User: My target is a STAS/SEC14 domain-containing protein from Geobacter sp. FeAm09: MTILPHVHDTRSLTVFTAKGELTFDGQMAALRDFYNGTPTADVIWDLRMTSGNRISVVELRKIVVFIKQYADRRPPGRTALVSADNLDFGWGRVVEMYAEIENLPWHIRTFSSMSEATRWING

My starting binder is a nanobody, numbered sequentially along its chain: QVQLQESGGGLVQAGGSLRLSCTASGRTSDLGAMGWFRQAPGKEREFVATVILLFGRTDYADSVKGRFTISRDNAKNTVYLQMNSLKPEDTAVYYCAASTNFFLTKEEYVAYWGQGTQVTVSS

Folding the sequences together gives this model.
Amino acid sequence: MTILPHVHDTRSLTVFTAKGELTFDGQMAALRDFYNGTPTADVIWDLRMTSGNRISVVELRKIVVFIKQYADRRPPGRTALVSADNLDFGWGRVVEMYAEIENLPWHIRTFSSMSEATRWING
Amino acid sequence: QVQLQESGGGLVQAGGSLRLSCTASGRTSDLGAMGWFRQAPGKEREFVATVILLFGRTDYADSVKGRFTISRDNAKNTVYLQMNSLKPEDTAVYYCAASTNFFLTKEEYVAYWGQGTQVTVSS
């Protein structure tokens, strides 16, 4: 799995592009790099090139614990997930529902295209 | 480890109904989804229905949509498959399945299998 950050300083935006199978280790590496640097207010996860998802329930709980530990370091903003998966049942929908139940501090939404996600981030 | 125990199979005439049950025991807090697959004689095992345990979202194979309903009772660690308007083509061994992630529409996501219960639909 490859996740490549790209920061748009003029918009306070980080875009992660994921390829291959999503894994816990890959996700955590990207999050650690993001929060150990200078976190941007807005984030897009471009998951359109992913081929699968290996992240378990236990691993998602660990990701949430990590994110909550760093909640105050990230300015208020939005997180967009862009996925080719079925929006009603896919990974993006799971993340949205889990974020709502766990009261995560950022607005998280899932989109099927980068243009929709970018419009929402800028809106 | 997780153990799955099915019940409720049997013989029924076409147009009839059956309700299958599957109870999970062991480390059930690690489960993200439960569901059903089936294998007719001489055919590959195929997905039937799934439910995401935390959120209650469901998905079905096209061949059973509108006739079968999956539901859950989290207090009992049990899922049910209500099978209505049964057809001879529904004759198969039905397997309970569980996943440690949130996806159960493909065999590759199955972490635990039940032993199977026979459903026979006579014309």

Advisor: Every structure and outcome here comes from computational prediction, with nothing measured in an assay.

User: The first mutant changes the binder's R to L at position 57 and N to R at position 101. R57, in CDR2, packs against target F89 near the like-charged R93, while N101, in CDR3, grazes target N53, I55, S56 and V57. Is it worth synthesizing for tighter binding?

Advisor: Likely yes: predicted binding improves, so both substitutions carry forward. L57 packs against target F89, R93 and M97. R101 touches target R54 and hydrogen-bonds to its backbone, despite their shared charge. Binder F103 also gains target F89, and binder Y109 hydrogen-bonds to target E21. Removing repulsion at 57 may help, but neither substitution can be credited alone.

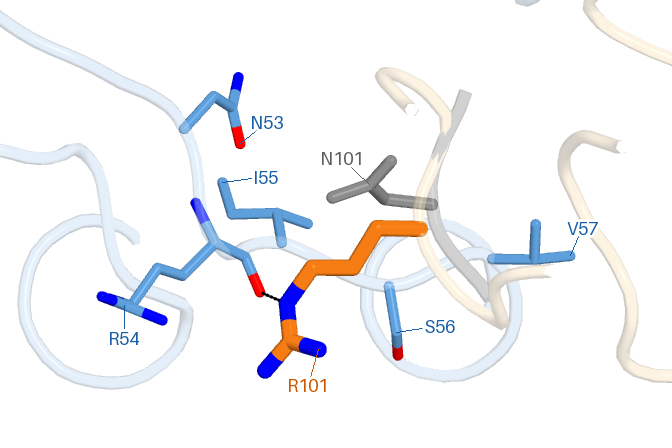
N to R at position 101 beside target residues N53 to V57, with the old side chain gray, the new one orange and the target's residues blue. Dashes in these pictures mark polar contacts in a single prediction; the discussion ignores those that don't recur across predictions.

User: Binder L54, in CDR2, rests against target Y98. Will the target be bound less tightly after L to N at position 54?

Advisor: Yes, far less tightly, the prediction says. N54 only brushes Y98, and binder L57 loses target M97. A polar amide probably suits this hydrophobic patch poorly.

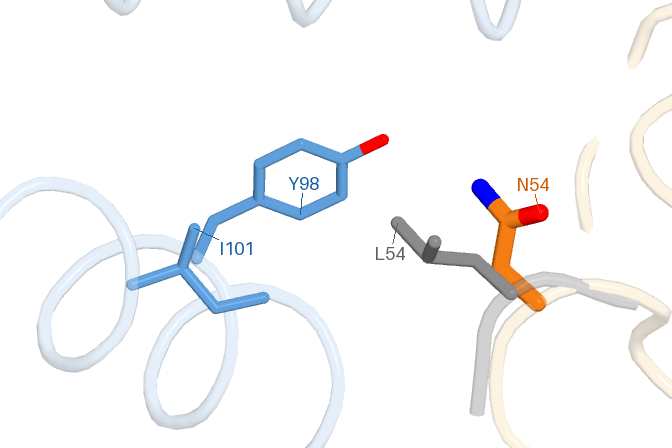
L to N at position 54, with target Y98 and I101.

User: Binder F103, in CDR3, lies against target N53, F89, G90, W91 and V94. Is F to N at position 103 predicted to strengthen or weaken binding?

Advisor: To weaken it. N103 makes no lasting contact, binder F55 loses target Y98 and I101, and binder L57 loses target M97. The ring seems to anchor packing beyond its own site.

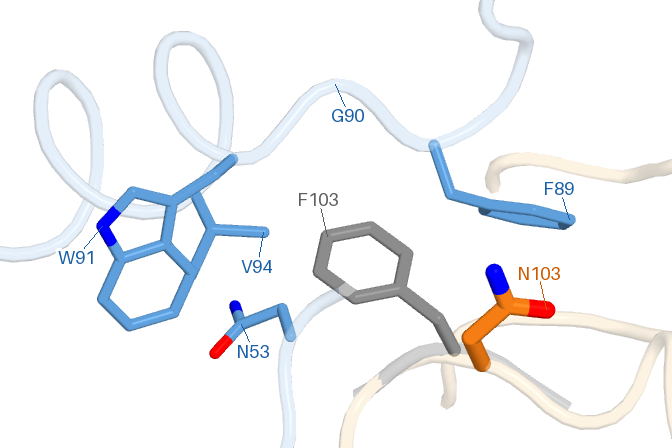
F to N at position 103, with target N53, F89, G90, W91 and V94.

User: Binder D59, in CDR2, touches target F89. Does D to S at position 59 hurt or help?

Advisor: It hurts predicted binding. S59 still touches F89, so the contacts don't explain the loss.

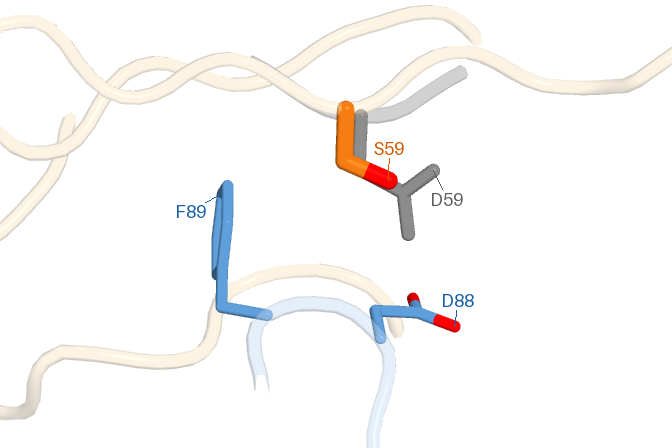
D to S at position 59, with target D88 and F89.

User: Back at binder L54, against target Y98, is L to V at position 54 predicted to bind more strongly?

Advisor: No, it appears comparable, so leucine stays. V54 only skims Y98, binder F102 picks up that residue, and binder Y109 loses its hydrogen bond to target E21. Since valine and asparagine both loosen the Y98 contact, hydrophobic character may matter more here than reach.

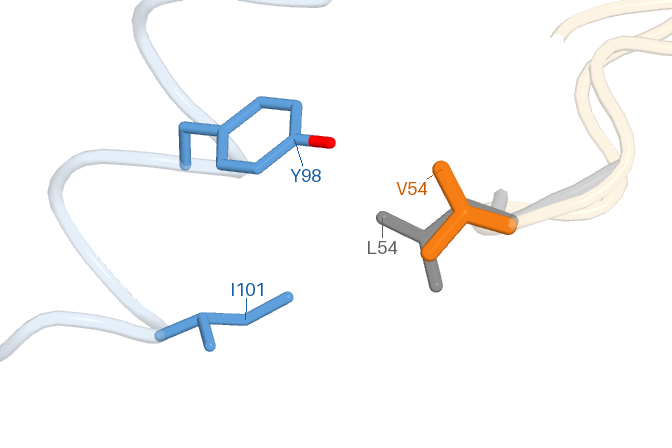
L to V at position 54, with target Y98 and I101.

User: Binder L57 packs against target F89, R93 and M97. Is binding lower or higher after L to D at position 57?

Advisor: Much lower in the prediction. D57 forms a salt bridge with target R93 and touches N86 and G90, but the interface shifts. Binder D30, I52 and F55 lose target V58, F89 and Y98 respectively, while binder I52 and L54 find new partners. The charge pair apparently cannot make up for the displaced nonpolar packing.

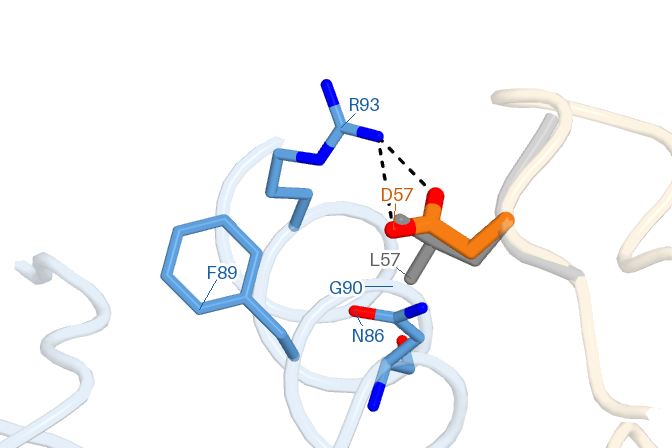
L to D at position 57, with target N86, F89, G90 and R93 and the old binder overlaid on the new pose.

User: Binder G32, in CDR1, grazes target V57, and binder I52, in CDR2, packs against target F89. Is G to W at position 32 with I to S at position 52 worth synthesizing?

Advisor: No, it is predicted to bind far worse than the best design so far, and no reliable bound arrangement emerges. Tryptophan might crowd the interface and serine might give up packing, but their effects cannot be separated.

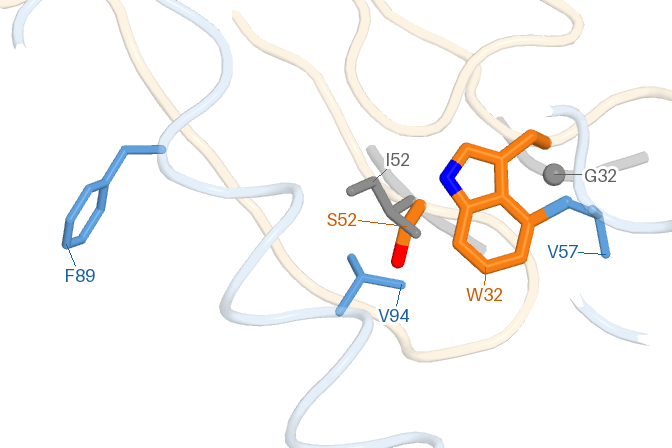
G to W at position 32 and I to S at position 52, with target V57, F89 and V94.

User: Binder T50, in CDR2, makes only glancing contact with target F89. Will the target be bound less tightly after T to I at position 50?

Advisor: Yes, predicted binding falls sharply. The placement is too uncertain to read contacts from, so crowding by the larger side chain is only a guess.

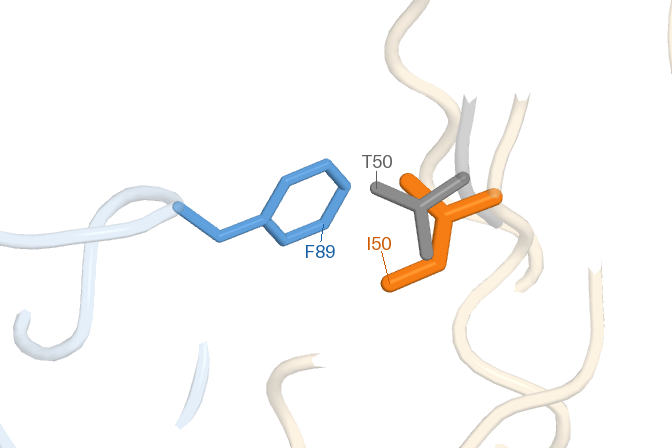
T to I at position 50, with target F89.

User: Binder D30, in CDR1, sits against target V58. Is D to G at position 30 predicted to strengthen or weaken binding?

Advisor: To weaken it. G30 merely brushes target V57. Glycine gives up the V58 contact and may also loosen the loop.

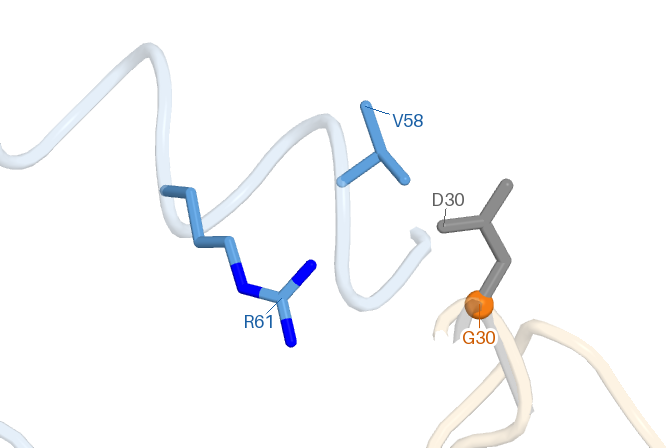
D to G at position 30, with target V58 and R61.

User: Binder F103 contacts target N53, F89, G90, W91 and V94. Does F to Y at position 103 hurt or help?

Advisor: It hurts predicted binding badly. Y103 touches target N53, L87 and F89 and hydrogen-bonds to the backbone of L87 and W91, but no longer packs against G90, W91 or V94. Binder L57 also loses target F89 and M97. Accommodating the hydroxyl probably pulls the ring out of place.

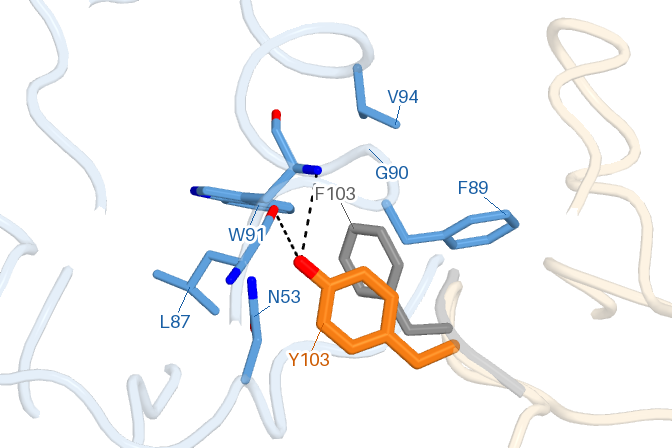
F to Y at position 103, with target N53, L87, F89, G90, W91 and V94.

User: Binder I52 and F103 both touch target F89, and F103 also meets N53, G90, W91 and V94. Is I to F at position 52 with F to N at position 103 predicted to bind more strongly?

Advisor: No, it appears to bind far more weakly than the best design so far. F52 packs against target F89 and G90, while N103 just grazes L87. Binder F55 and L57 lose the same contacts as with N103 alone, so a ring at 52 seems unable to replace the one at 103.

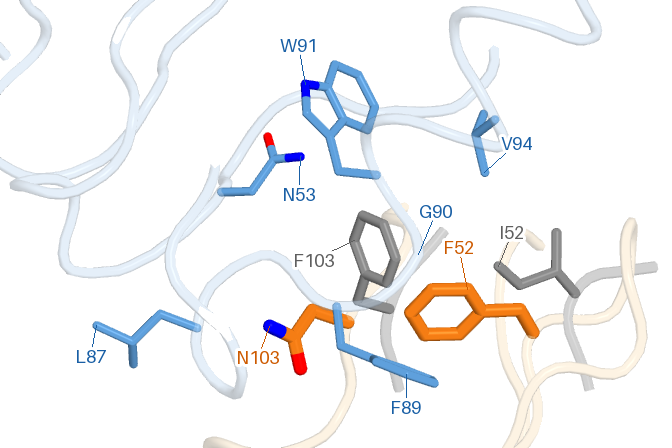
I to F at position 52 and F to N at position 103, with target N53, L87, F89, G90, W91 and V94.

User: With binder L57 against target F89, R93 and M97, is binding lower or higher after L to P at position 57?

Advisor: Predicted binding is lower. P57 holds no consistent contact, binder F55 loses target Y98 and I101, and binder F103 loses target V94. Proline probably lacks leucine's reach and may distort CDR2.

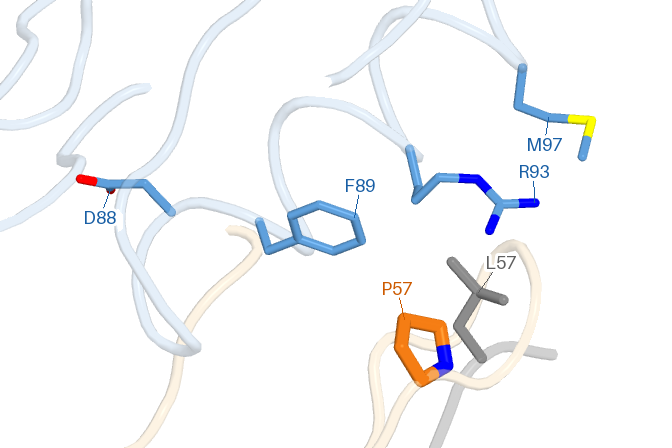
L to P at position 57, with target D88, F89, R93 and M97.

User: Binder R101 touches the like-charged target R54 and hydrogen-bonds to its backbone. Is R to G at position 101 worth synthesizing?

Advisor: Likely yes: it is predicted to bind better and becomes the best design so far. G101 only skims target I55, S56 and V57, while binder T50 now packs against target F89. Relieving the repulsion between arginines may outweigh the lost hydrogen bond.

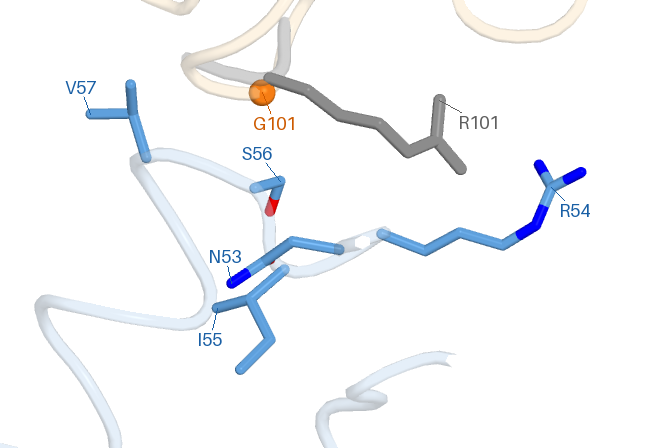
R to G at position 101, with target residues N53 to V57.

User: Binder F102, in CDR3, packs against target V57, L60, W91 and V94. Will the target be bound less tightly after F to V at position 102?

Advisor: Yes, less tightly, according to the prediction. V102 makes only faint contact with target I55 and V57. Valine is probably too small to fill this hydrophobic site.

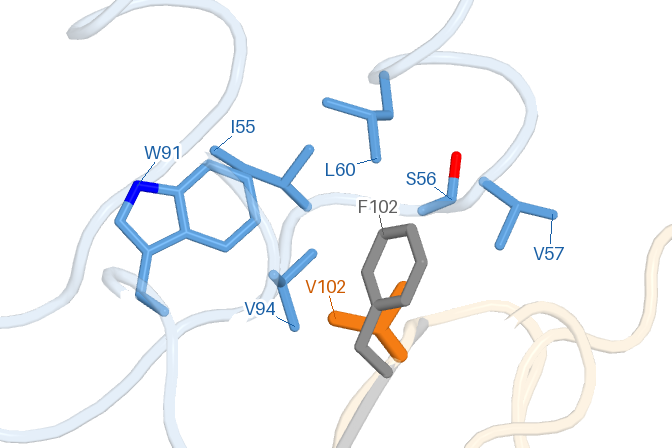
F to V at position 102, with target I55, S56, V57, L60, W91 and V94.

User: Binder G101 lightly touches target I55, S56 and V57. Is G to L at position 101 predicted to strengthen or weaken binding?

Advisor: To strengthen it, so leucine is kept. L101 packs against target R54 and S56, plausibly adding contact without arginine's repulsion.

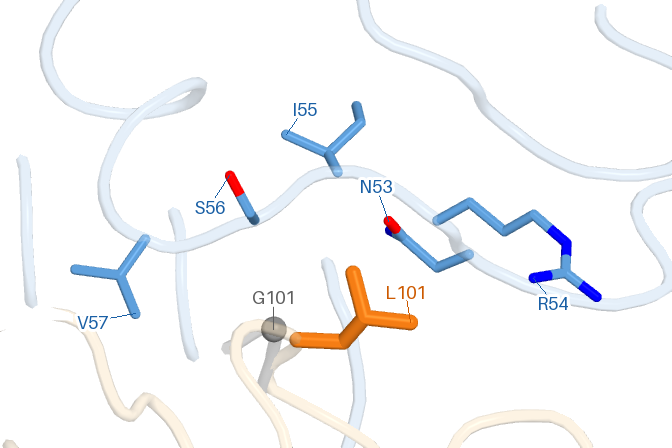
G to L at position 101, with target residues N53 to V57.

User: Which design is best overall?

Advisor: The one with R to L at position 57 and N to L at position 101. Its interface is confidently modelled, and its predicted binding is far better than the starting nanobody's.

Its sequence is: QVQLQESGGGLVQAGGSLRLSCTASGRTSDLGAMGWFRQAPGKEREFVATVILLFGLTDYADSVKGRFTISRDNAKNTVYLQMNSLKPEDTAVYYCAASTLFFLTKEEYVAYWGQGTQVTVSS

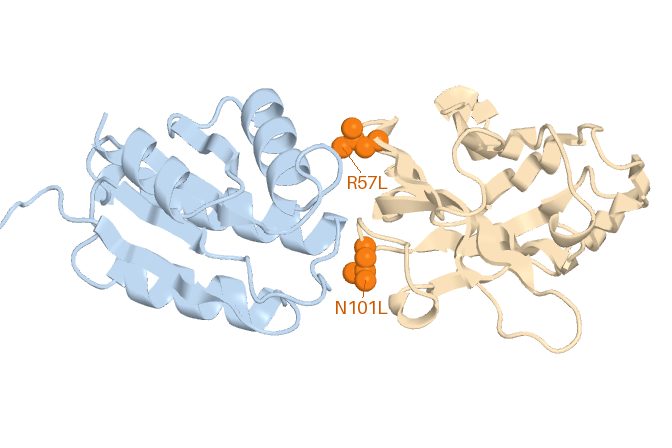
The final complex, with the target pale blue, the binder pale orange and the side chains that differ from the start as orange spheres.

User: What does this target want from a binder?

Advisor: The predictions favor nonpolar packing from CDR2 and CDR3. Binder F102 covers target V57, L60, W91 and V94, and binder F103 fits against target N53, F89, G90, W91 and V94. Both do best as phenylalanine among the residues tried. Binder L57 spans target F89, R93 and M97, position 54 takes leucine or valine near target Y98, and position 101 favors an uncharged side chain, best leucine, beside target R54.

Binder F55, against target V94, M97, Y98 and I101, and the backbone hydrogen bond from binder T100 to target V57 also look important, though neither position is varied. The predictions support keeping binder D30, T50 and D59 and, less certainly, G32 and I52.

They disfavor shrinking F102 or F103, asparagine at 54, proline at 57 and positive charge at 101. They also warn against trading packing for polar bonds: binder D57 gains a salt bridge and Y103 gains hydrogen bonds, yet both are predicted to bind far worse.